# Reading a nanobody interface on gamma-glutamylcyclotransferase

The target, gamma-glutamylcyclotransferase from a Chloroflexia bacterium: MTDDSNTYGFLFGADMEPGKIRRNPLTSESRFVSIGSISPTSVTEVGLLLPEVDEIWGLVVTLPRADSTLNYPRTSVTLRSGTVVQAALLTDTASFGTVEDIVAEAYYWELPRAWREALEGKADT

The starting binder, a 114-residue nanobody: QVQLVESGGGLVQAEGSLRLSCLVSGDIFSSYAVGWYRQAPGKQREFVARITPFGNTEYADSVRGRFTISKDNSKKTLYLQMGSLQPEDTAVYYCRLYSPGLYWGQGTQVTVSS

In silico complex, binder last:
């Protein structure tokens, strides 16, 4: 019998960088599930650095230890499939990075074109 | 530290072909997406084509089917093969590296005469 209980996490911005994921004890053993989106209201502190959009795209991962996320806010994440899951918002706004860092990761992970281009436009202003 | 140098531009007759190159200094070339933009006189710079580290490509609608983006990681070089060129393709063509810092090249002029 397999245990289907998973703890989901959401990463966006510079925290999607593969080296950062590997070096962070919270995410070093995470497993990629899908790209997904959240409401901009879930990340109001960093919303000033982002374009005005209806959704913010990032990575959805599973985490092996549910208790590692107890201190993180929860948010609804819409997967690429349209399925909605509840995820811990793992991005650390204190180390968010520049908009240029965010653009680089959005292109690396092939997030939706409209999102990538909106970010690039913000970086270019 | 990172520099992008375009080459291969020039004057070509309509329906002709041209191949642009962009040499990227530094070891980060294979790790990031790279692409081409162009800017015609009096117009805003516009997206032309892009390729990811995984080899997936994207094109502007205006060039799809006529232009092909590719790269050679060992030579740290991005290419744009341009076919069926029209006067409307006349522009300065820029390469862009989507690494932190979002680097641009200096541009290379492509002029398509009728």
């Amino acid at each position: 019998m397999t245990d289907d209980s998973n703890t989901y996490g959401f990463l966006f911005g510079a925290d999607m960088e593969p080296g950062k994921i590997r070096r962070n004890p919270l995410t070093s053993e995470s497993r990629f599930v899908s790209i997904g989106s959240i409401s901009p209201t879930s990340v109001t502190e960093v919303g000033l650095l982002l374009p005005e959009v209806d959704e913010i795209w990032g990575l959805v991962v599973t985490l092996p230890r549910a208790d590692s996320t107890l201190n993180y806010p929860r948010t609804s994440v819409t997967l690429r499939s349209g399925t909605v899951v509840q995820a811990a918002l793992l991005t650390d706004t204190a180390s968010f990075g520049t908009v240029e860092d965010i653009v680089a990761e959005a292109y690396y992970w092939e997030l939706p074109r409209a999102w990538r281009e909106a970010l690039e436009g913000k970086a270019d202003t | 530290q990172v520099q992008l140098v375009e080459s291969g531009g020039g004057l070509v007759q309509a329906e002709g072909s041209l191949r642009l190159s962009c040499l990227v200094s530094g070891d980060i070339f294979s790790s990031y997406a790279v692409g081409w933009y162009r800017q015609a006189p009096g117009k805003q710079r516009e997206f032309v084509a892009r390729i990811t580290p995984f080899g997936n490509t994207e094109y502007a609608d205006s060039v799809r089917g006529r232009f092909t983006i590719s790269k050679d990681n060992s030579k740290k070089t991005l290419y744009l093969q341009m076919g069926s060129l029209q006067p409307e393709d006349t522009a300065v063509y820029y390469c862009r590296l989507y690494s932190p810092g979002l680097y641009w090249g200096q541009g290379t002029q492509v002029t398509v005469s009728s």

The site lies mostly on target helices between Glu100 and Asp124, with Glu17 and Glu110 in loops. It mixes acidic side chains with Arg113 and Arg116, the aromatic Tyr107 and Tyr108, and small nonpolar residues such as Val103 and Ala104.

Every structure and every verdict on binding here comes from calculation, not from experiment. Residues are numbered sequentially along each chain, not by an antibody scheme. Each design alters the binder and is compared with the reference, the best design so far, initially the starting nanobody.

## Design 1

Problem: What does N56R, in CDR2, do to binding?

Solution: It is predicted to diminish binding. Asn56 hydrogen-bonds to the target's Glu110 and packs against it, whereas Arg56 forms a salt bridge without the packing. A long, flexible side chain may fit less well here despite its complementary charge. Asn56 stays.

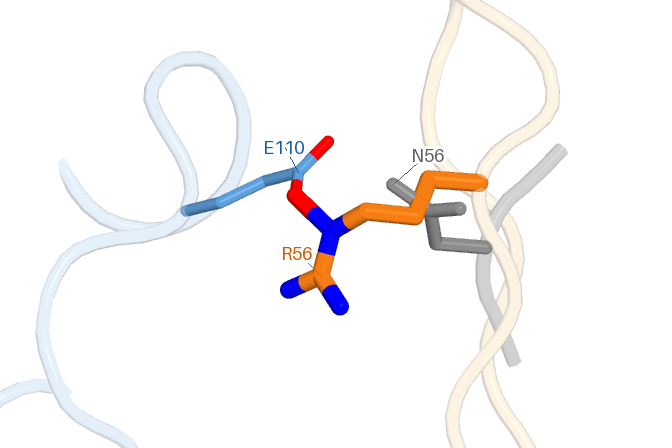
N56R beside the target's Glu110, with the old side chain gray, the new one orange and target residues blue. Here and below, any dashes link polar atoms that lie close in one sampled model; the text counts only contacts that most of the models share.

## Design 2

Problem: How does S31I, in CDR1, fare?

Solution: It is level with the reference by the score. Like serine, isoleucine only grazes the target's Tyr108. Elsewhere, gains such as binder Ala33 packing on target Tyr107 seem to offset losses such as binder Pro53 and Phe54 leaving Tyr108. The substitution is not kept.

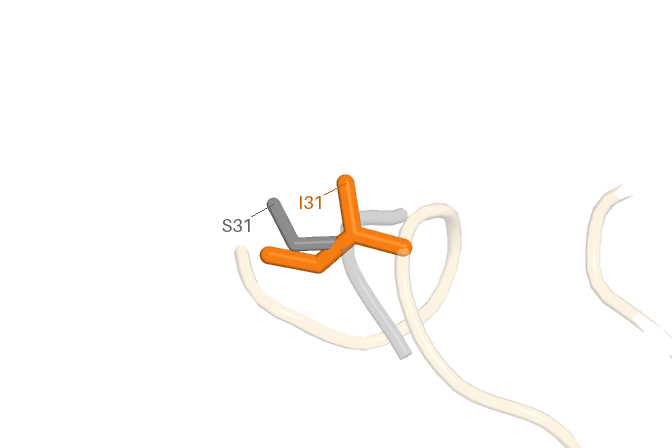
S31I, with no target residue near enough to draw.

## Design 3

Problem: What about an aromatic ring at the same position, S31Y?

Solution: Predicted binding is about the same. Tyr31 also makes only glancing contact with the target's Tyr108, although binder Ala33 gains packing on target Tyr107. Bulk alone apparently adds little here, and Ser31 stays.

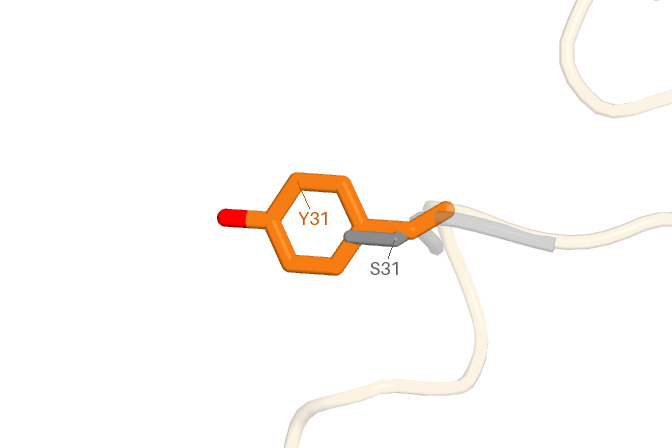
S31Y, with no target residue in drawing range.

## Design 4

Problem: How does T52I, in CDR2, compare?

Solution: This design is expected to be a stronger binder. Thr52 hydrogen-bonds to and packs on the target's Glu110. Isoleucine gives up the bond but packs on both Glu110 and Tyr107, suggesting that nonpolar coverage matters more here than a hydroxyl.

Binder Tyr32 replaces Pro53 and Phe54 against target Tyr108, while binder Ala33 meets target Tyr107 and binder Arg50 pairs with target Glu120. T52I enters the reference.

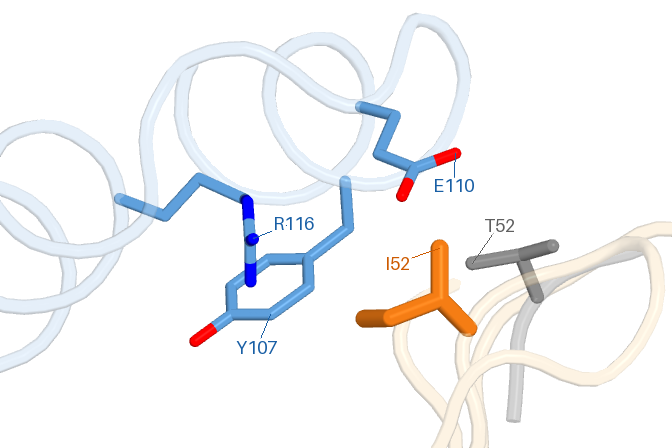
T52I with the target's Tyr107, Glu110 and Arg116.

## Design 5

Problem: What follows from L102T, in CDR3?

Solution: The design is inferior by the score. Leu102 rests on the target's Glu100, Val103 and Ala104, while the shorter, more polar threonine just brushes Glu100. Losing that greasy contact is a plausible cause, and binder Tyr37 and Arg50 also lose their bonds to target Glu120. Leu102 is retained.

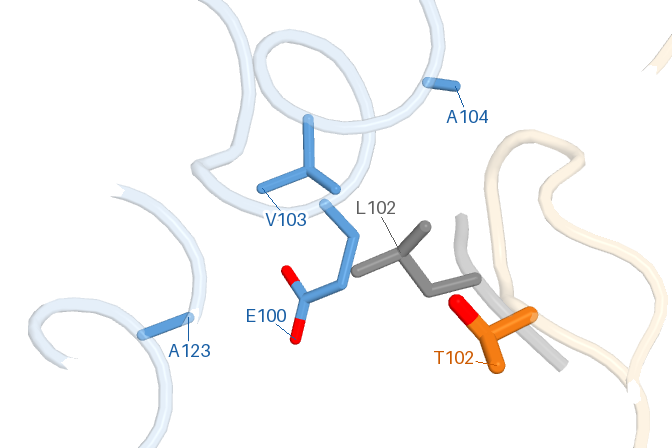
L102T with the target's Glu100, Val103, Ala104 and Ala123.

## Design 6

Problem: What happens with Y32L/L102M, in CDR1 and CDR3?

Solution: The pair is predicted to diminish binding sharply. Tyr32 packs on the target's Tyr108, but Leu32 finds no lasting contact. Met102 keeps the target's Glu100 and Val103 and loses Ala104. Hydrogen bonds from binder Asn56 to target Glu110 and from the binder's Gly101 backbone to target Asp101 also vanish. Either substitution could be responsible, and both are dropped.

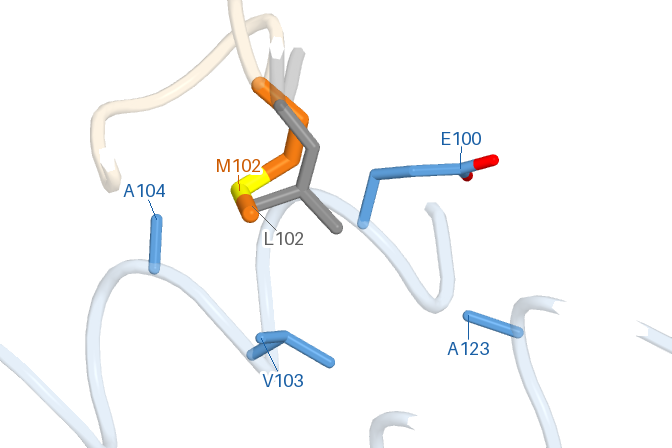
L102M with the target's Glu100, Val103, Ala104 and Ala123.

## Design 7

Problem: What is the effect of R96T, in CDR3?

Solution: A far weaker binder is expected. Arg96 forms salt bridges with the target's Glu120 and Asp124, which a short, neutral threonine cannot supply. The variant cannot be placed on the target with confidence, so its contacts are uncertain, but the result suggests that Arg96 is an anchor. It stays.

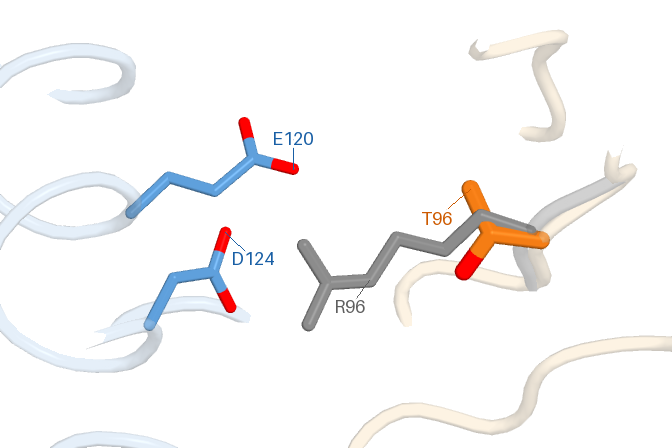
R96T laid onto the earlier design's pose, with the target's Glu120 and Asp124.

## Design 8

Problem: Where does P53R, in CDR2, leave the design?

Solution: It is superior by the score. Pro53 hardly reaches the target's Tyr107, whereas Arg53 packs on target Tyr108 and hydrogen-bonds to its backbone. Arginine offers both a long stem and hydrogen-bond donors, which probably explains the gain.

The binder's Phe54 backbone also bonds to target Glu110, while the hydrogen bonds of binder Asn56 and Gly101 are lost. P53R is carried forward.

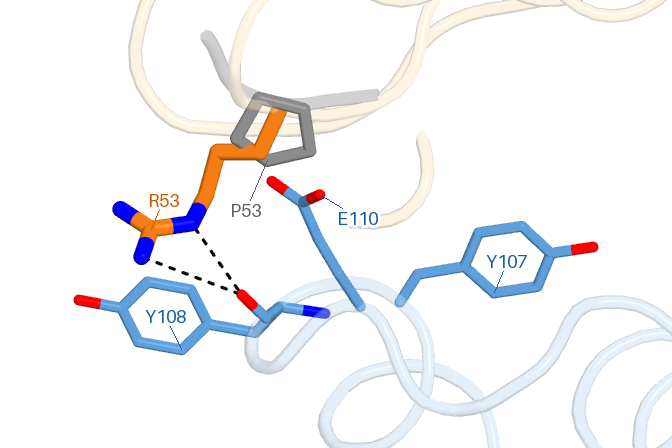
P53R with the target's Tyr107, Tyr108 and Glu110.

## Design 9

Problem: How does the neighboring substitution F54L fare?

Solution: No real change in binding is predicted. Both residues pack on the target's Glu110 and hydrogen-bond to it through the backbone, so the ring seems dispensable. The reference keeps Phe54.

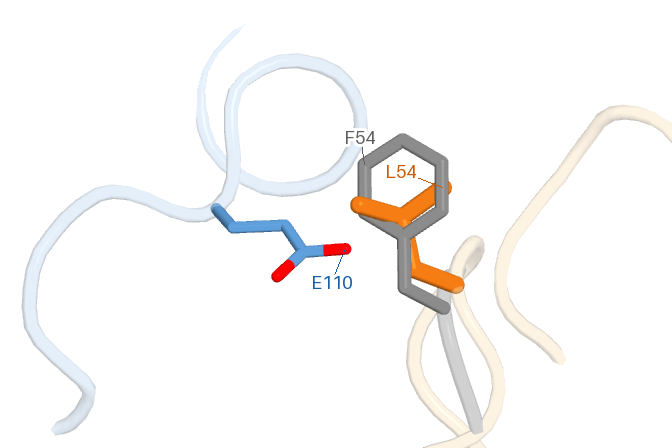
F54L beside the target's Glu110.

## Design 10

Problem: What comes of S31T/Y98L, in CDR1 and CDR3?

Solution: Together they are predicted to boost binding. Thr31 packs on the target's Tyr108, which serine only skims. Leu98 keeps the old tyrosine's packing on target Tyr107 but surrenders its packing and hydrogen bond with Glu120.

Binder Tyr32 now packs on target Ala104 and hydrogen-bonds to Glu105, while binder Leu102 leaves Ala104 and Phe54 loses its backbone bond. A closer CDR1 fit may outweigh the losses, though neither substitution can be credited alone. Both join the reference.

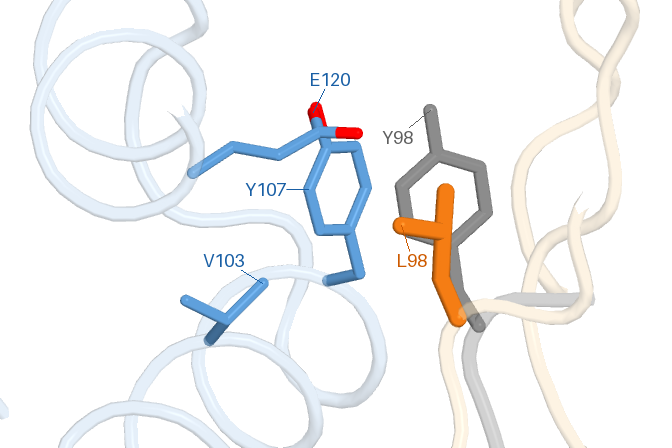
Y98L with the target's Val103, Tyr107 and Glu120.

## Design 11

Problem: How does Y59D/R96M, in CDR2 and CDR3, compare?

Solution: It is far inferior by the score. Asp59 gains a backbone hydrogen bond to the target's Arg113, which Tyr59 only grazes. Met96 is long but uncharged, and loses the salt bridges to target Glu120 and Asp124. Binder Tyr32 also loses its bond to target Glu105. Design 7 makes the missing arginine the likelier cause. Neither substitution is kept.

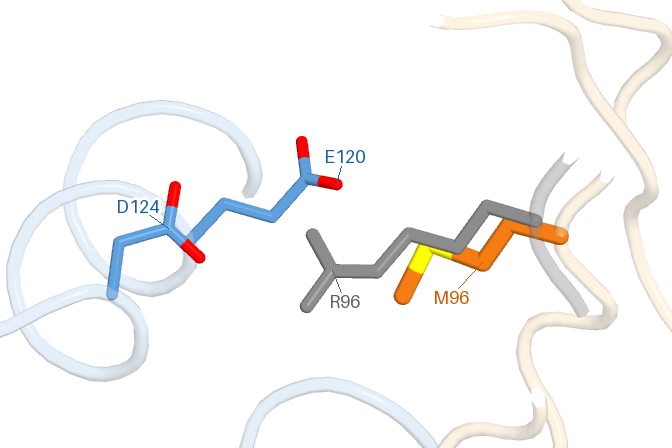
R96M with the target's Glu120 and Asp124.

## Design 12

Problem: What does E58D, a shorter acid in CDR2, do?

Solution: The design is expected to be a weaker binder. Asp58 retains the salt bridge to the target's Arg116 and no longer sits near the like-charged Glu117. However, it loses glutamate's packing on target Arg113, and binder Ile52 slips off target Tyr107. Reach seems to matter as well as charge, and Glu58 remains.

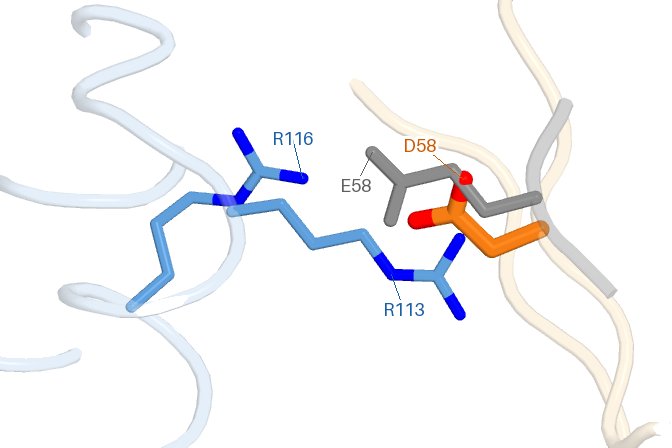
E58D with the target's Arg113 and Arg116.

## Design 13

Problem: What is the result of Y59T, in CDR2?

Solution: The score is essentially unmoved. Tyrosine and threonine each make only marginal contact with the target's Arg113. Binder Arg64 is no longer close to that like charge, with no evident benefit. The reference stands.

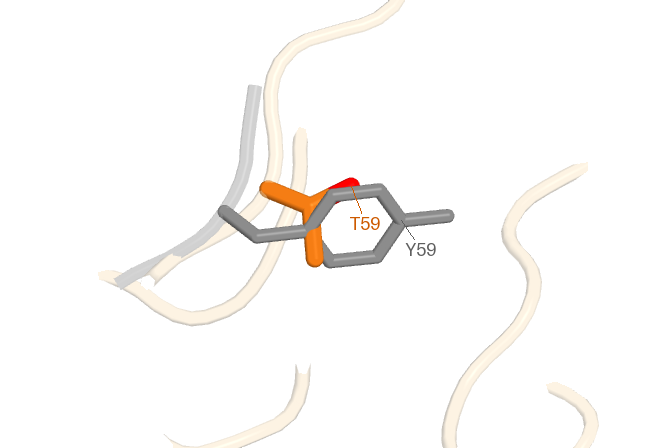
Y59T, with no target residue close enough to show.

## Design 14

Problem: How does a positive charge in CDR2, F54K, fare?

Solution: Binding is predicted to stay much the same. In this reference Phe54 only brushes the target's Glu110, and lysine does likewise, forming no salt bridge. An opposite charge nearby does not guarantee a pairing. Phe54 stays.

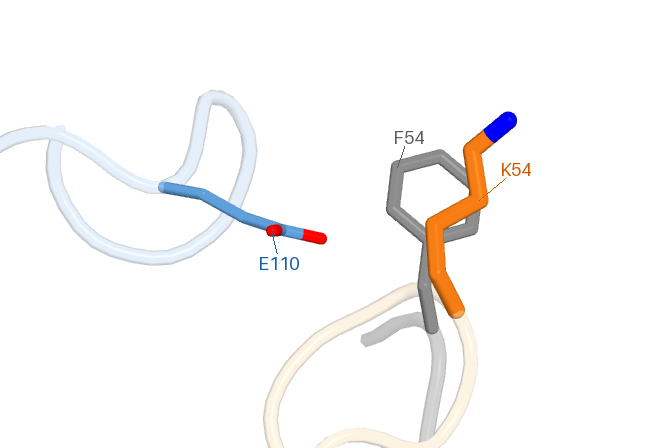
F54K near the target's Glu110.

## Design 15

Problem: What does L102Y bring to CDR3?

Solution: It is predicted to diminish binding greatly. Tyr102 keeps leucine's packing on the target's Glu100 and Val103 and adds Ala123, while binder Tyr32 loses its hydrogen bond to target Glu105. These contacts do not readily explain so large a drop. With threonine also faring worse, leucine's particular size and shape may be what suits this spot. Leu102 is kept.

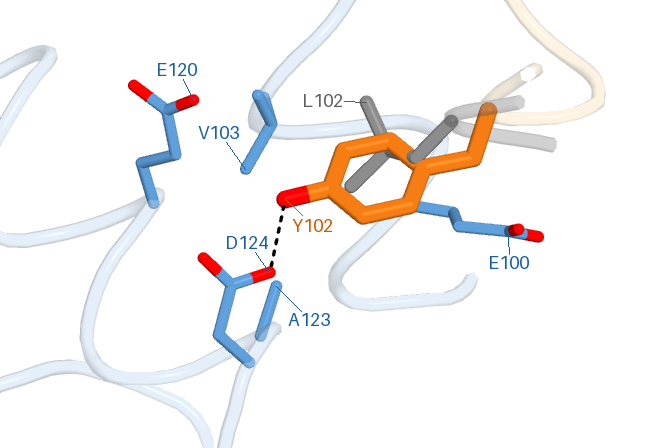
L102Y with the target's Glu100, Val103, Glu120, Ala123 and Asp124.

## Design 16

Problem: What happens with F54R/R96V, in CDR2 and CDR3?

Solution: The combination is inferior by the score. Arg54 engages the target's Glu110 through packing, a salt bridge and a backbone hydrogen bond, and binder Ser99 gains contacts with target Ala104 and Tyr107.

Val96, however, makes no stable contact, so the salt bridges to target Glu120 and Asp124 disappear. Binder Thr31 and Tyr32 lose contacts too. The gains apparently cannot make up for these losses, though the separate effect of Arg54 is unknown. Both substitutions are discarded.

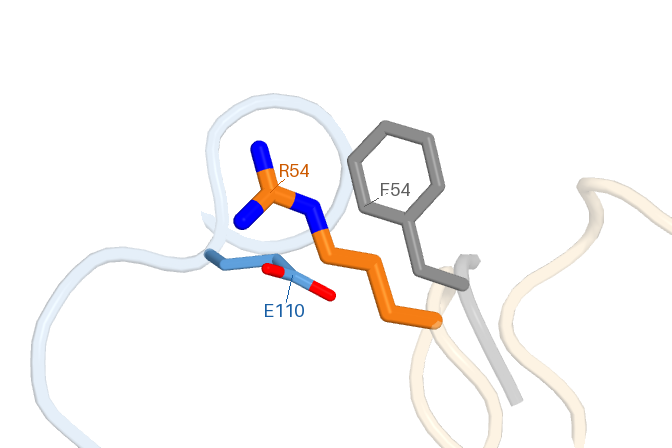
F54R beside the target's Glu110.

## Design 17

Problem: How does I52F, in CDR2, compare?

Solution: Phenylalanine is predicted to boost binding. It preserves isoleucine's packing on the target's Tyr107 and Glu110 and extends to Arg116. Flat rings can lie well against arginine, and the series from threonine through isoleucine to phenylalanine suggests that this spot rewards broader nonpolar coverage. I52F enters the reference.

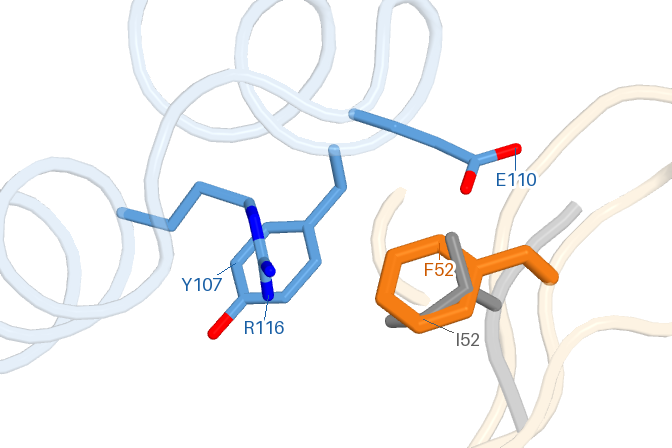
I52F with the target's Tyr107, Glu110 and Arg116.

## Design 18

Problem: What is the effect of Y59S, in CDR2?

Solution: The design ties with the reference by the score. Serine, like tyrosine, scarcely meets the target's Arg113, consistent with a position at the rim of the interface. Tyr59 stays.

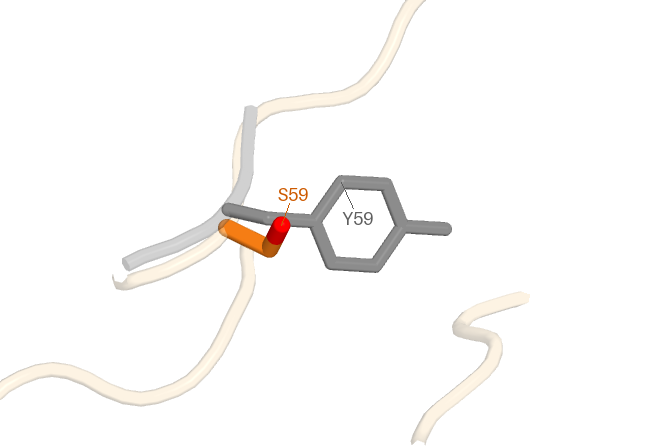
Y59S, with no target residue near enough to draw.

## What this target wants from a binder

The best design overall is Design 17, which carries S31T/T52F/P53R/Y98L relative to the start. It is far superior to the starting nanobody by the score, and its interface is predicted with confidence.

Its sequence: QVQLVESGGGLVQAEGSLRLSCLVSGDIFSTYAVGWYRQAPGKQREFVARIFRFGNTEYADSVRGRFTISKDNSKKTLYLQMGSLQPEDTAVYYCRLLSPGLYWGQGTQVTVSS

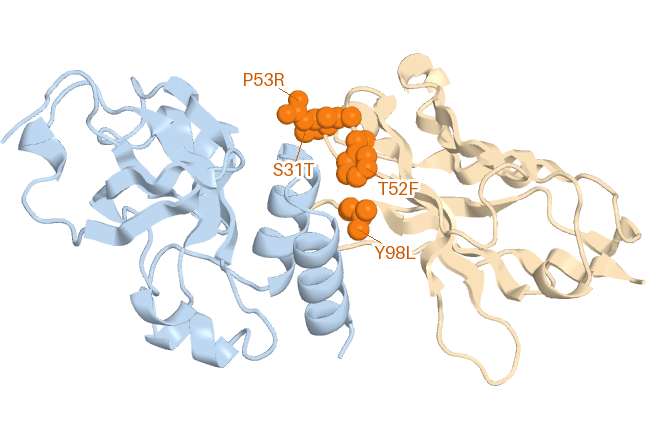
The whole final complex, with the target pale blue, the binder pale orange and side chains that differ from the start as orange spheres.

The predictions favor broad packing around the target's Tyr107 and Tyr108. A large nonpolar ring at binder position 52 spans target Tyr107, Glu110 and Arg116, with binder Ala33, Arg50 and Leu98 also against Tyr107. Binder Arg53, Thr31 and Tyr32 gather around Tyr108, although Thr31 and Leu98 are supported only as a pair.

They also favor charges with enough reach. Binder Arg96 pairs with target Glu120 and Asp124, and every design lacking it fares worse. Binder Glu58 pairs with target Arg116 while packing on Arg113. Binder Arg50 and Tyr37, never varied, also engage target Glu120. Asparagine is preferred to arginine at binder position 56, facing target Glu110, and leucine is the best residue tried at 102, against target Glu100 and Val103.

The changes to avoid, by these predictions, are removing the charge at binder position 96, shortening the acid at 58, and replacing Leu102 with a small polar or bulky aromatic residue. Single substitutions at binder positions 54 and 59, and added bulk at 31, make little predicted difference.